User: An aspartate at the start of a helix, flanked by two more acidic residues, marks this site on an archaeal winged helix-turn-helix transcriptional regulator. How does the nanobody meet it?

Target: MKDDKFLKCIVDANRRKILKFLGEGEKCVNEISEFTGIEQSLVSHHLKMLRDCGLVKGRQDGKKTMYSLSDDEIYSIIKMIEKVAYKIIKECE

Starting nanobody: QVQLQESGGGLVQAGGSLRLSCTTSGFTDSIAIMSWFRQAPGEEREFVGAIRLITGYIDYADSVKGRFTISRDNAKNTFYLQMNSLKTEDTAVYYCAAAVTRAGYARGTDFYNYWGQGTQVTVSS

Co-folded model of the target and the binder:
Amino acid sequence: MKDDKFLKCIVDANRRKILKFLGEGEKCVNEISEFTGIEQSLVSHHLKMLRDCGLVKGRQDGKKTMYSLSDDEIYSIIKMIEKVAYKIIKECE
Amino acid sequence: QVQLQESGGGLVQAGGSLRLSCTTSGFTDSIAIMSWFRQAPGEEREFVGAIRLITGYIDYADSVKGRFTISRDNAKNTFYLQMNSLKTEDTAVYYCAAAVTRAGYARGTDFYNYWGQGTQVTVSS
């Protein structure tokens, strides 16, 4: 159940891109949008989804919310998925 | 018993370099974040830099970026601060700090559970 929720939360490539960037520490929506190239309203949508599944936390800093991983191991999991997939998954033609 | 021990402080001329070490021992949980803070007389502790050990990301305060470098030697349980191009305003007691909490606001002093006793760095003109 909990691992199913986790997996469903990270199937989206944009959400994985956001989670990897948060491995650097706290970021606001503007920083995430600039780094990922994802439009700010879509970043906010994905951050809400990530917060709802428990992978991201928000901290209020003045007028803006600073987002961070709930656990830095989330970064490691995503990097390992990419590493293994690169080695073993062949692209179909 | 958890211990953090700083060393390598001293007197150095402006423009010079100094390397601080922080040796860790007695941790039962894996350390997740290591940081350096500094405190000049009459000032609050100021963030210098931190390494997130799980992700490998290193964060620096703007005032030291490009001059200071954080590194570690896992074999020696030692965490380093290489300080180059030192200025008189870098004069302070330097503290290492550690957290076992794997995520959070690493620039905040309240985030850290464990602190060393500090080592004095004095930069003369």

Model: All structures and binding effects here are computed predictions, not laboratory measurements. Numbering runs sequentially along each chain, without an antibody scheme.

That aspartate is the target's D72. In the binder's CDR2 loop, R52 forms a salt bridge with it, I54 rests against target D72 and E73, and Y57 lies on target E24. Binder T55 touches target G23, D72 and Y75 and hydrogen-bonds to the G23 backbone.

In CDR3, R102 forms a salt bridge with target D71 and a backbone-to-backbone hydrogen bond with D72. Binder A103 also touches D71, while Y105 meets target E26 and R59. This design is our template until a variant outperforms it.

User: What does T55S do to the binder?

Model: Predicted affinity decreases sharply, and no reliable pose emerges. Serine keeps a hydroxyl that could bond to target G23, so the missing methyl group probably matters, either for packing or for orienting that hydroxyl.

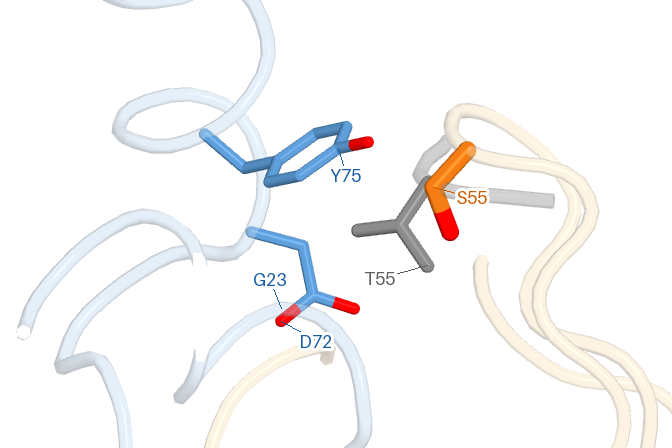
T55S laid onto the template's pose, with the old side chain gray, the new one orange, and target G23, D72 and Y75 blue. Each close-up shows one of several predicted models, with close polar atoms joined by dashes; the text counts only contacts that most of the models share.

User: And A103L?

Model: It comes out far behind in the prediction. Alanine fits against target D71, whereas the leucine variant cannot be placed confidently. There may be too little room for its bulk.

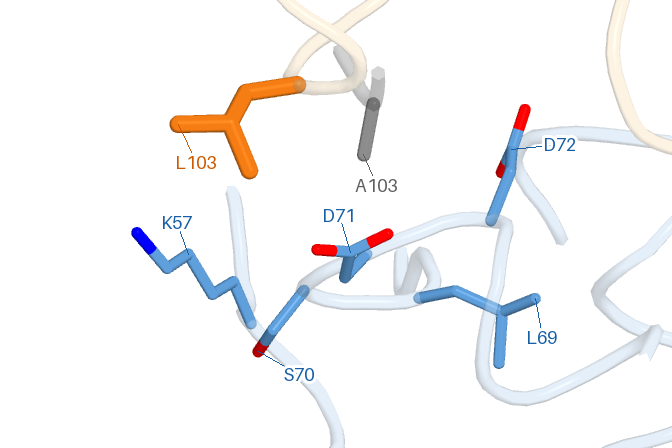
A103L beside target K57, L69, D71 and D72.

User: What about Y57R with A103T?

Model: The pair underperforms badly in silico. Packing against target E24 and D71 gives way to an uncertain pose. Arginine removes an aromatic ring and threonine adds a branch near the backbone; either could be responsible.

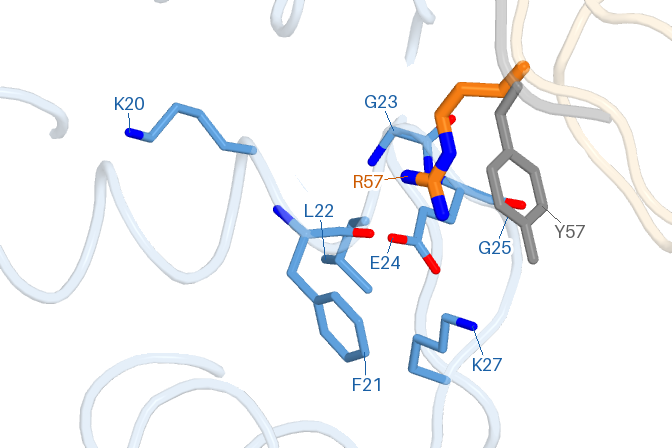
Y57R overlaid on the template's pose near target G23, E24 and G25.

User: How does A103H fare?

Model: The modelled interaction gets weaker, with no dependable pose. Histidine can form hydrogen bonds, but its ring, like leucine, may crowd the spot where alanine meets target D71.

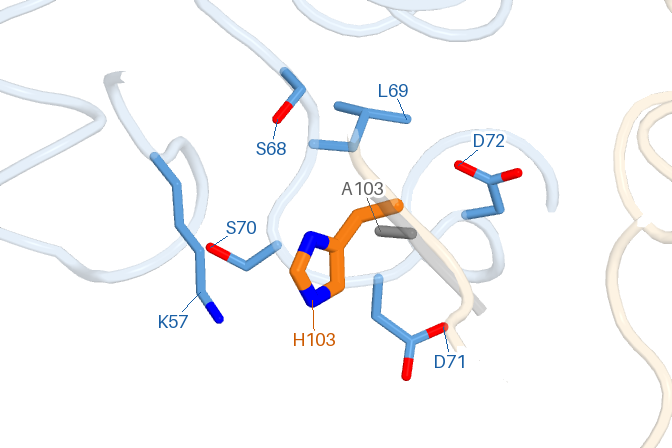
A103H among target K57, S68, L69 and D71.

User: What happens with R52K?

Model: This replacement is expected to reduce affinity. Arginine pairs with target D72, and although lysine keeps the charge, the variant's placement is unclear. The flat guanidinium group, with its several hydrogen-bond donors, may suit that carboxylate better.

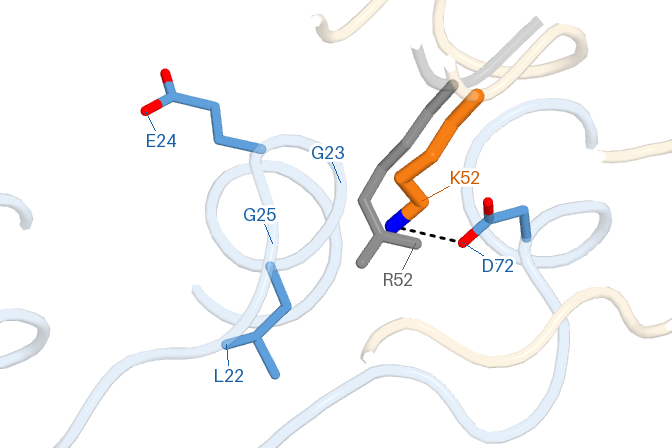
R52K near target E24, G25 and D72.

User: And Y57N together with R102N?

Model: Predicted affinity decreases greatly, leaving no trustworthy pose. Short, neutral amides replace both the ring on target E24 and the charge beside target D71, and the two effects cannot be separated.

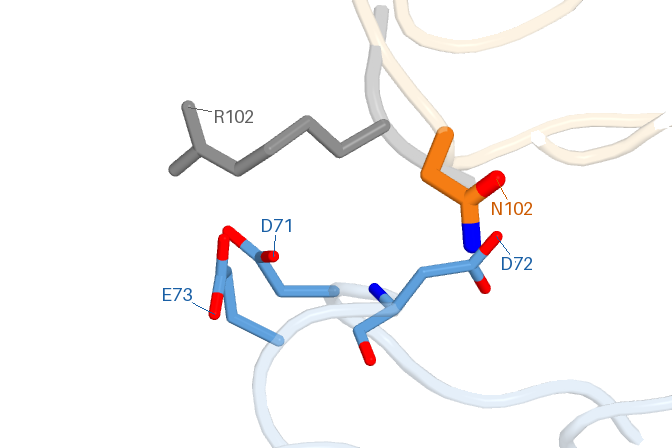
R102N superimposed on the template's pose by target D71, D72 and E73.

User: What of I54P with A106G?

Model: This variant falls far behind in the prediction and finds no clear position. Binder I54 covers target D72 and E73, while A106 has no steady contact. Proline restricts a backbone and glycine loosens one, so altered loop shape could contribute alongside lost packing.

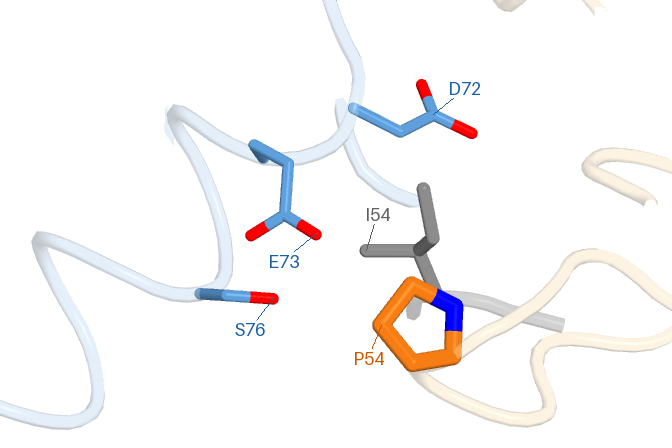
I54P laid onto the template's pose beside target D72, E73 and S76.

User: How about I54T alone?

Model: The modelled interaction gets much weaker, and the pose is unresolved. Threonine is branched like isoleucine but smaller and more polar. Although target D72 and E73 are acidic, their carbon atoms may favor a larger nonpolar neighbor here.

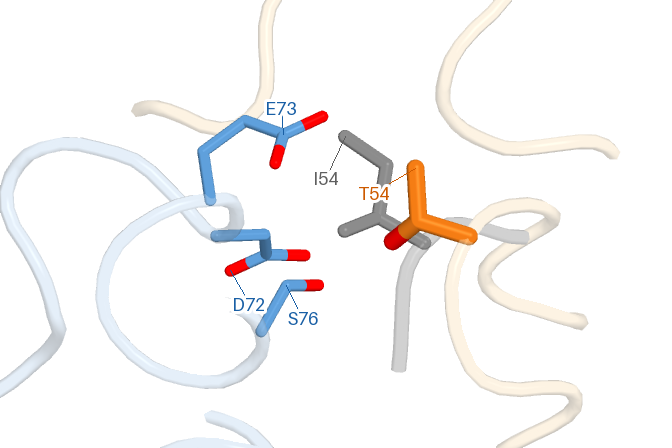
I54T overlaid on the template's pose near target D72, E73 and S76.

User: What does T55H give?

Model: It underperforms heavily in silico, without a convincing pose. A ring may not fit among target G23, D72 and Y75. Since the smaller serine also loses, this spot appears closely matched to threonine's shape.

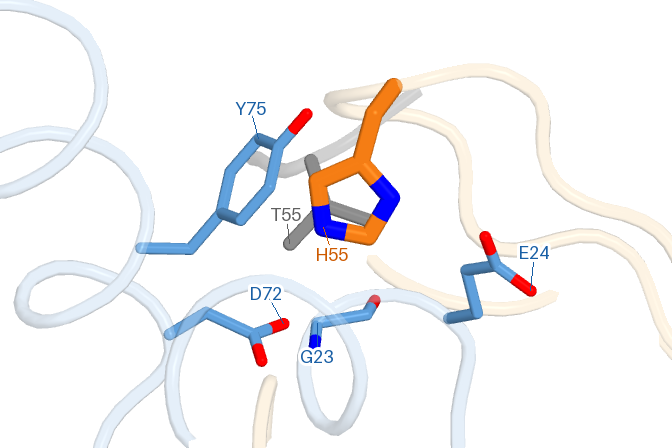
T55H with target G23, E24, D72 and Y75.

User: And A32R with A103S?

Model: Predicted affinity increases, and this variant becomes the template. In CDR1, A32 has no steady contact, but R32 forms salt bridges with target D71 and E73 and rests against E73.

Binder S103 keeps alanine's contact with target D71, adds packing on L69, and hydrogen-bonds to D72 and the L69 backbone. Its own backbone bonds to target K57. A long cation plausibly suits the acidic patch, and a small hydroxyl the space beside it, but neither replacement can take the credit alone.

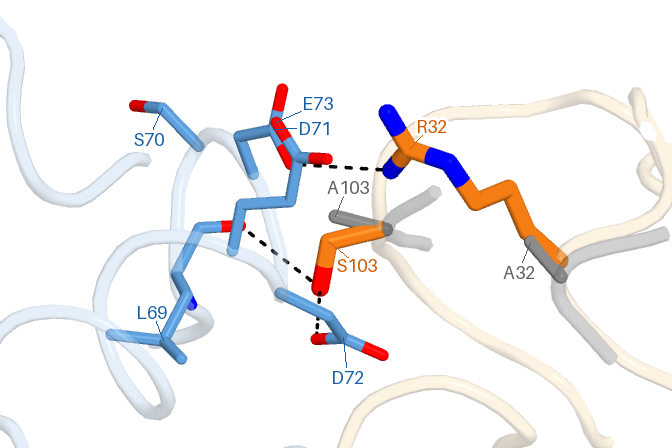
A103S and A32R beside target L69, D71, D72 and E73.

User: On that template, what do R32Y and R102Y do?

Model: They are expected to reduce affinity greatly, and the complex has no reliable arrangement. Tyrosine cannot reproduce R32's salt bridges to target D71 and E73. Binder R102, now without its salt bridge, touches target D71 and bonds through its backbone to D72, where a rigid ring may fit poorly. Either change could explain the drop.

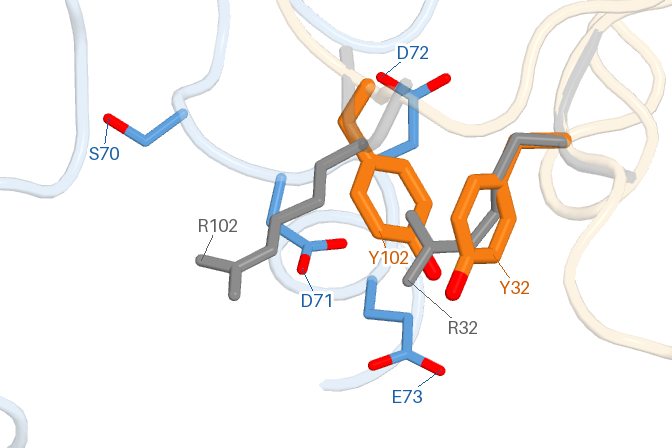
R102Y and R32Y superimposed on the template's pose near target D71, D72 and E73.

User: What about I33V with Y57F?

Model: Predicted affinity is about unchanged, so the template stays. Neither residue at binder position 33 steadily touches the target. F57 keeps tyrosine's contact with target E24 and adds G23 and Y75, suggesting that the hydroxyl is dispensable.

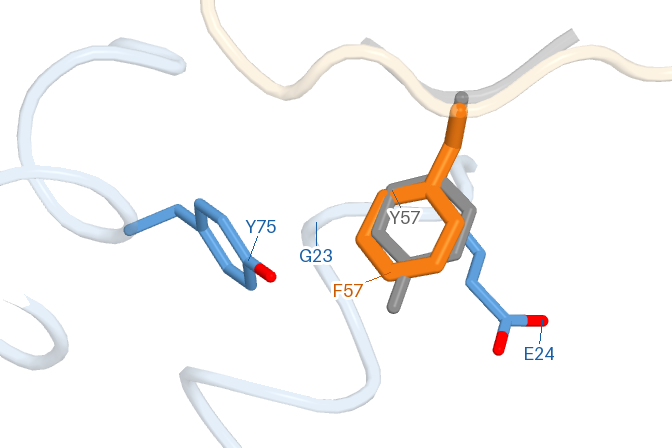
Y57F against target G23, E24 and Y75.

User: And Y57L?

Model: It comes out behind in the prediction. Leucine also extends the contact from target E24 to G23 and Y75, but binder T55 loses its hydrogen bond and packing with G23, and binder R32 loses its salt bridge to E73. A flat ring may seat the loop better, so a replacement's own contacts tell only part of the story.

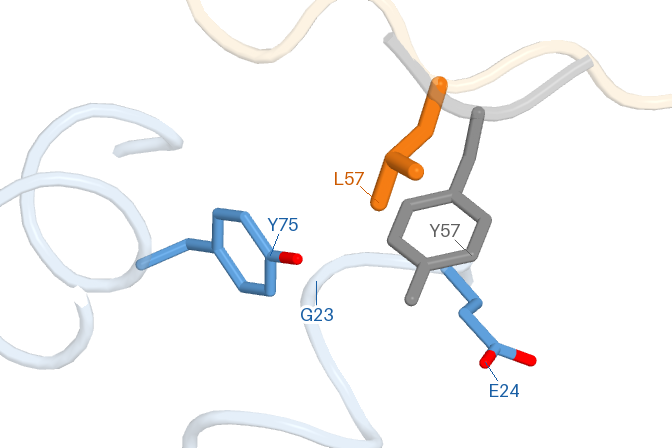
Y57L against target G23, E24 and Y75.

User: How does R32A with V100K compare?

Model: The modelled interaction gets weaker. Alanine gives up the salt bridges to target D71 and E73, while CDR3 position 100 makes no steady contact before or after. This fits a useful role for R32, though an indirect effect of the lysine remains possible.

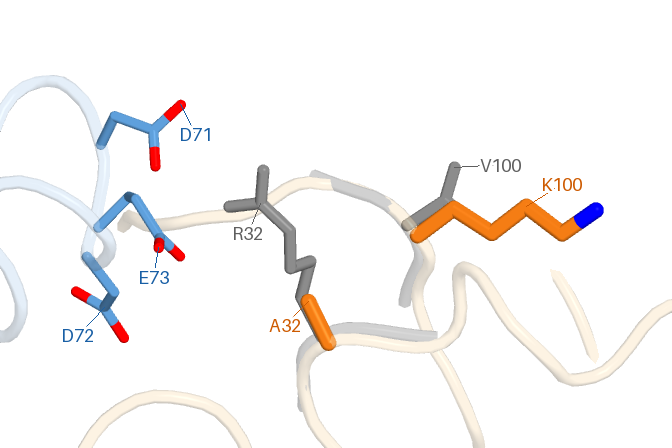
R32A and V100K with target D71, D72 and E73.

User: What does S103F do?

Model: Predicted affinity decreases steeply, and no credible pose remains. Phenylalanine lacks the hydroxyl that serine offers target D72 and the L69 backbone. Together with leucine and histidine, it points to limited room here.

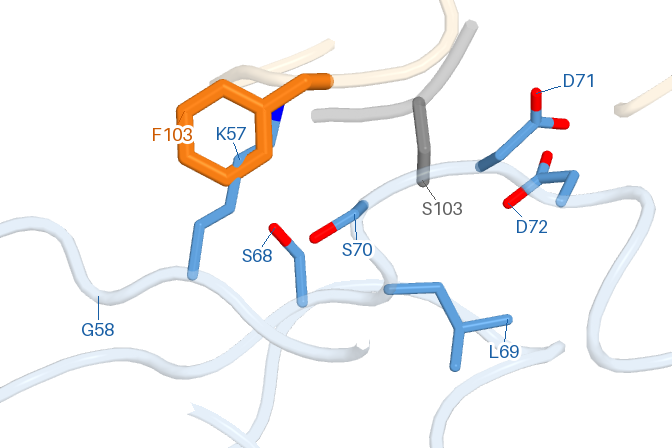
S103F laid onto the template's pose among target K57, L69, D71 and D72.

User: And R102S?

Model: It outperforms the template in silico and is carried forward. Like arginine, serine touches target D71 and hydrogen-bonds to the D72 backbone, and it also packs against D72. Binder R52 gains contact with target E24 and G25. Binder S103 trades its backbone bond to target K57 for packing there, and lets go of L69.

The smaller residue may let the loops settle differently, at little cost because R102 has no salt bridge in the preceding template. The earlier asparagine came with Y57N, so it is no clean test of size.

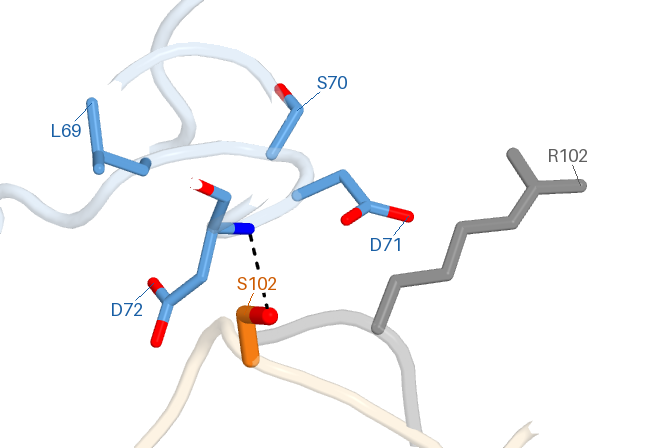
R102S beside target L69, S70, D71 and D72.

User: Which design is best overall?

Model: The variant carrying A32R, R102S and A103S comes out far ahead of the start in the prediction, with moderate confidence in its interface. In its CDR3, S103 rests on target K57, the G104 backbone hydrogen-bonds to target S68, and Y105 lies against target R59.

Final nanobody: QVQLQESGGGLVQAGGSLRLSCTTSGFTDSIRIMSWFRQAPGEEREFVGAIRLITGYIDYADSVKGRFTISRDNAKNTFYLQMNSLKTEDTAVYYCAAAVTSSGYARGTDFYNYWGQGTQVTVSS

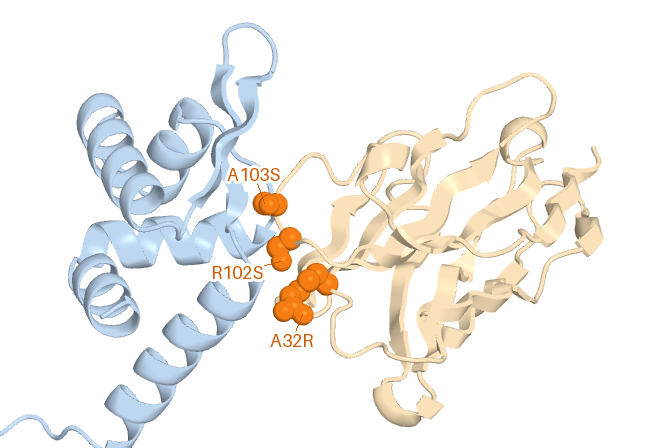
The whole final complex, target pale blue and binder pale orange, with side chains that differ from the start as orange spheres.

User: What does this target want from a binder?

Model: The predictions favor arginines at binder positions 32 and 52, where they reach the target's acidic D71, D72 and E73. In CDR2 they also favor nonpolar isoleucine at 54, threonine at 55 against target G23, and an aromatic ring at 57 over target E24. In CDR3 they favor small, polar serines at 102 and 103, although the gain with S103 is seen only alongside R32.

They argue against bulky residues at 103, serine or histidine at 55, threonine at 54, leucine at 57 and lysine at 52. Even on this acidic surface, positive charge appears to help only where its shape and position allow a salt bridge.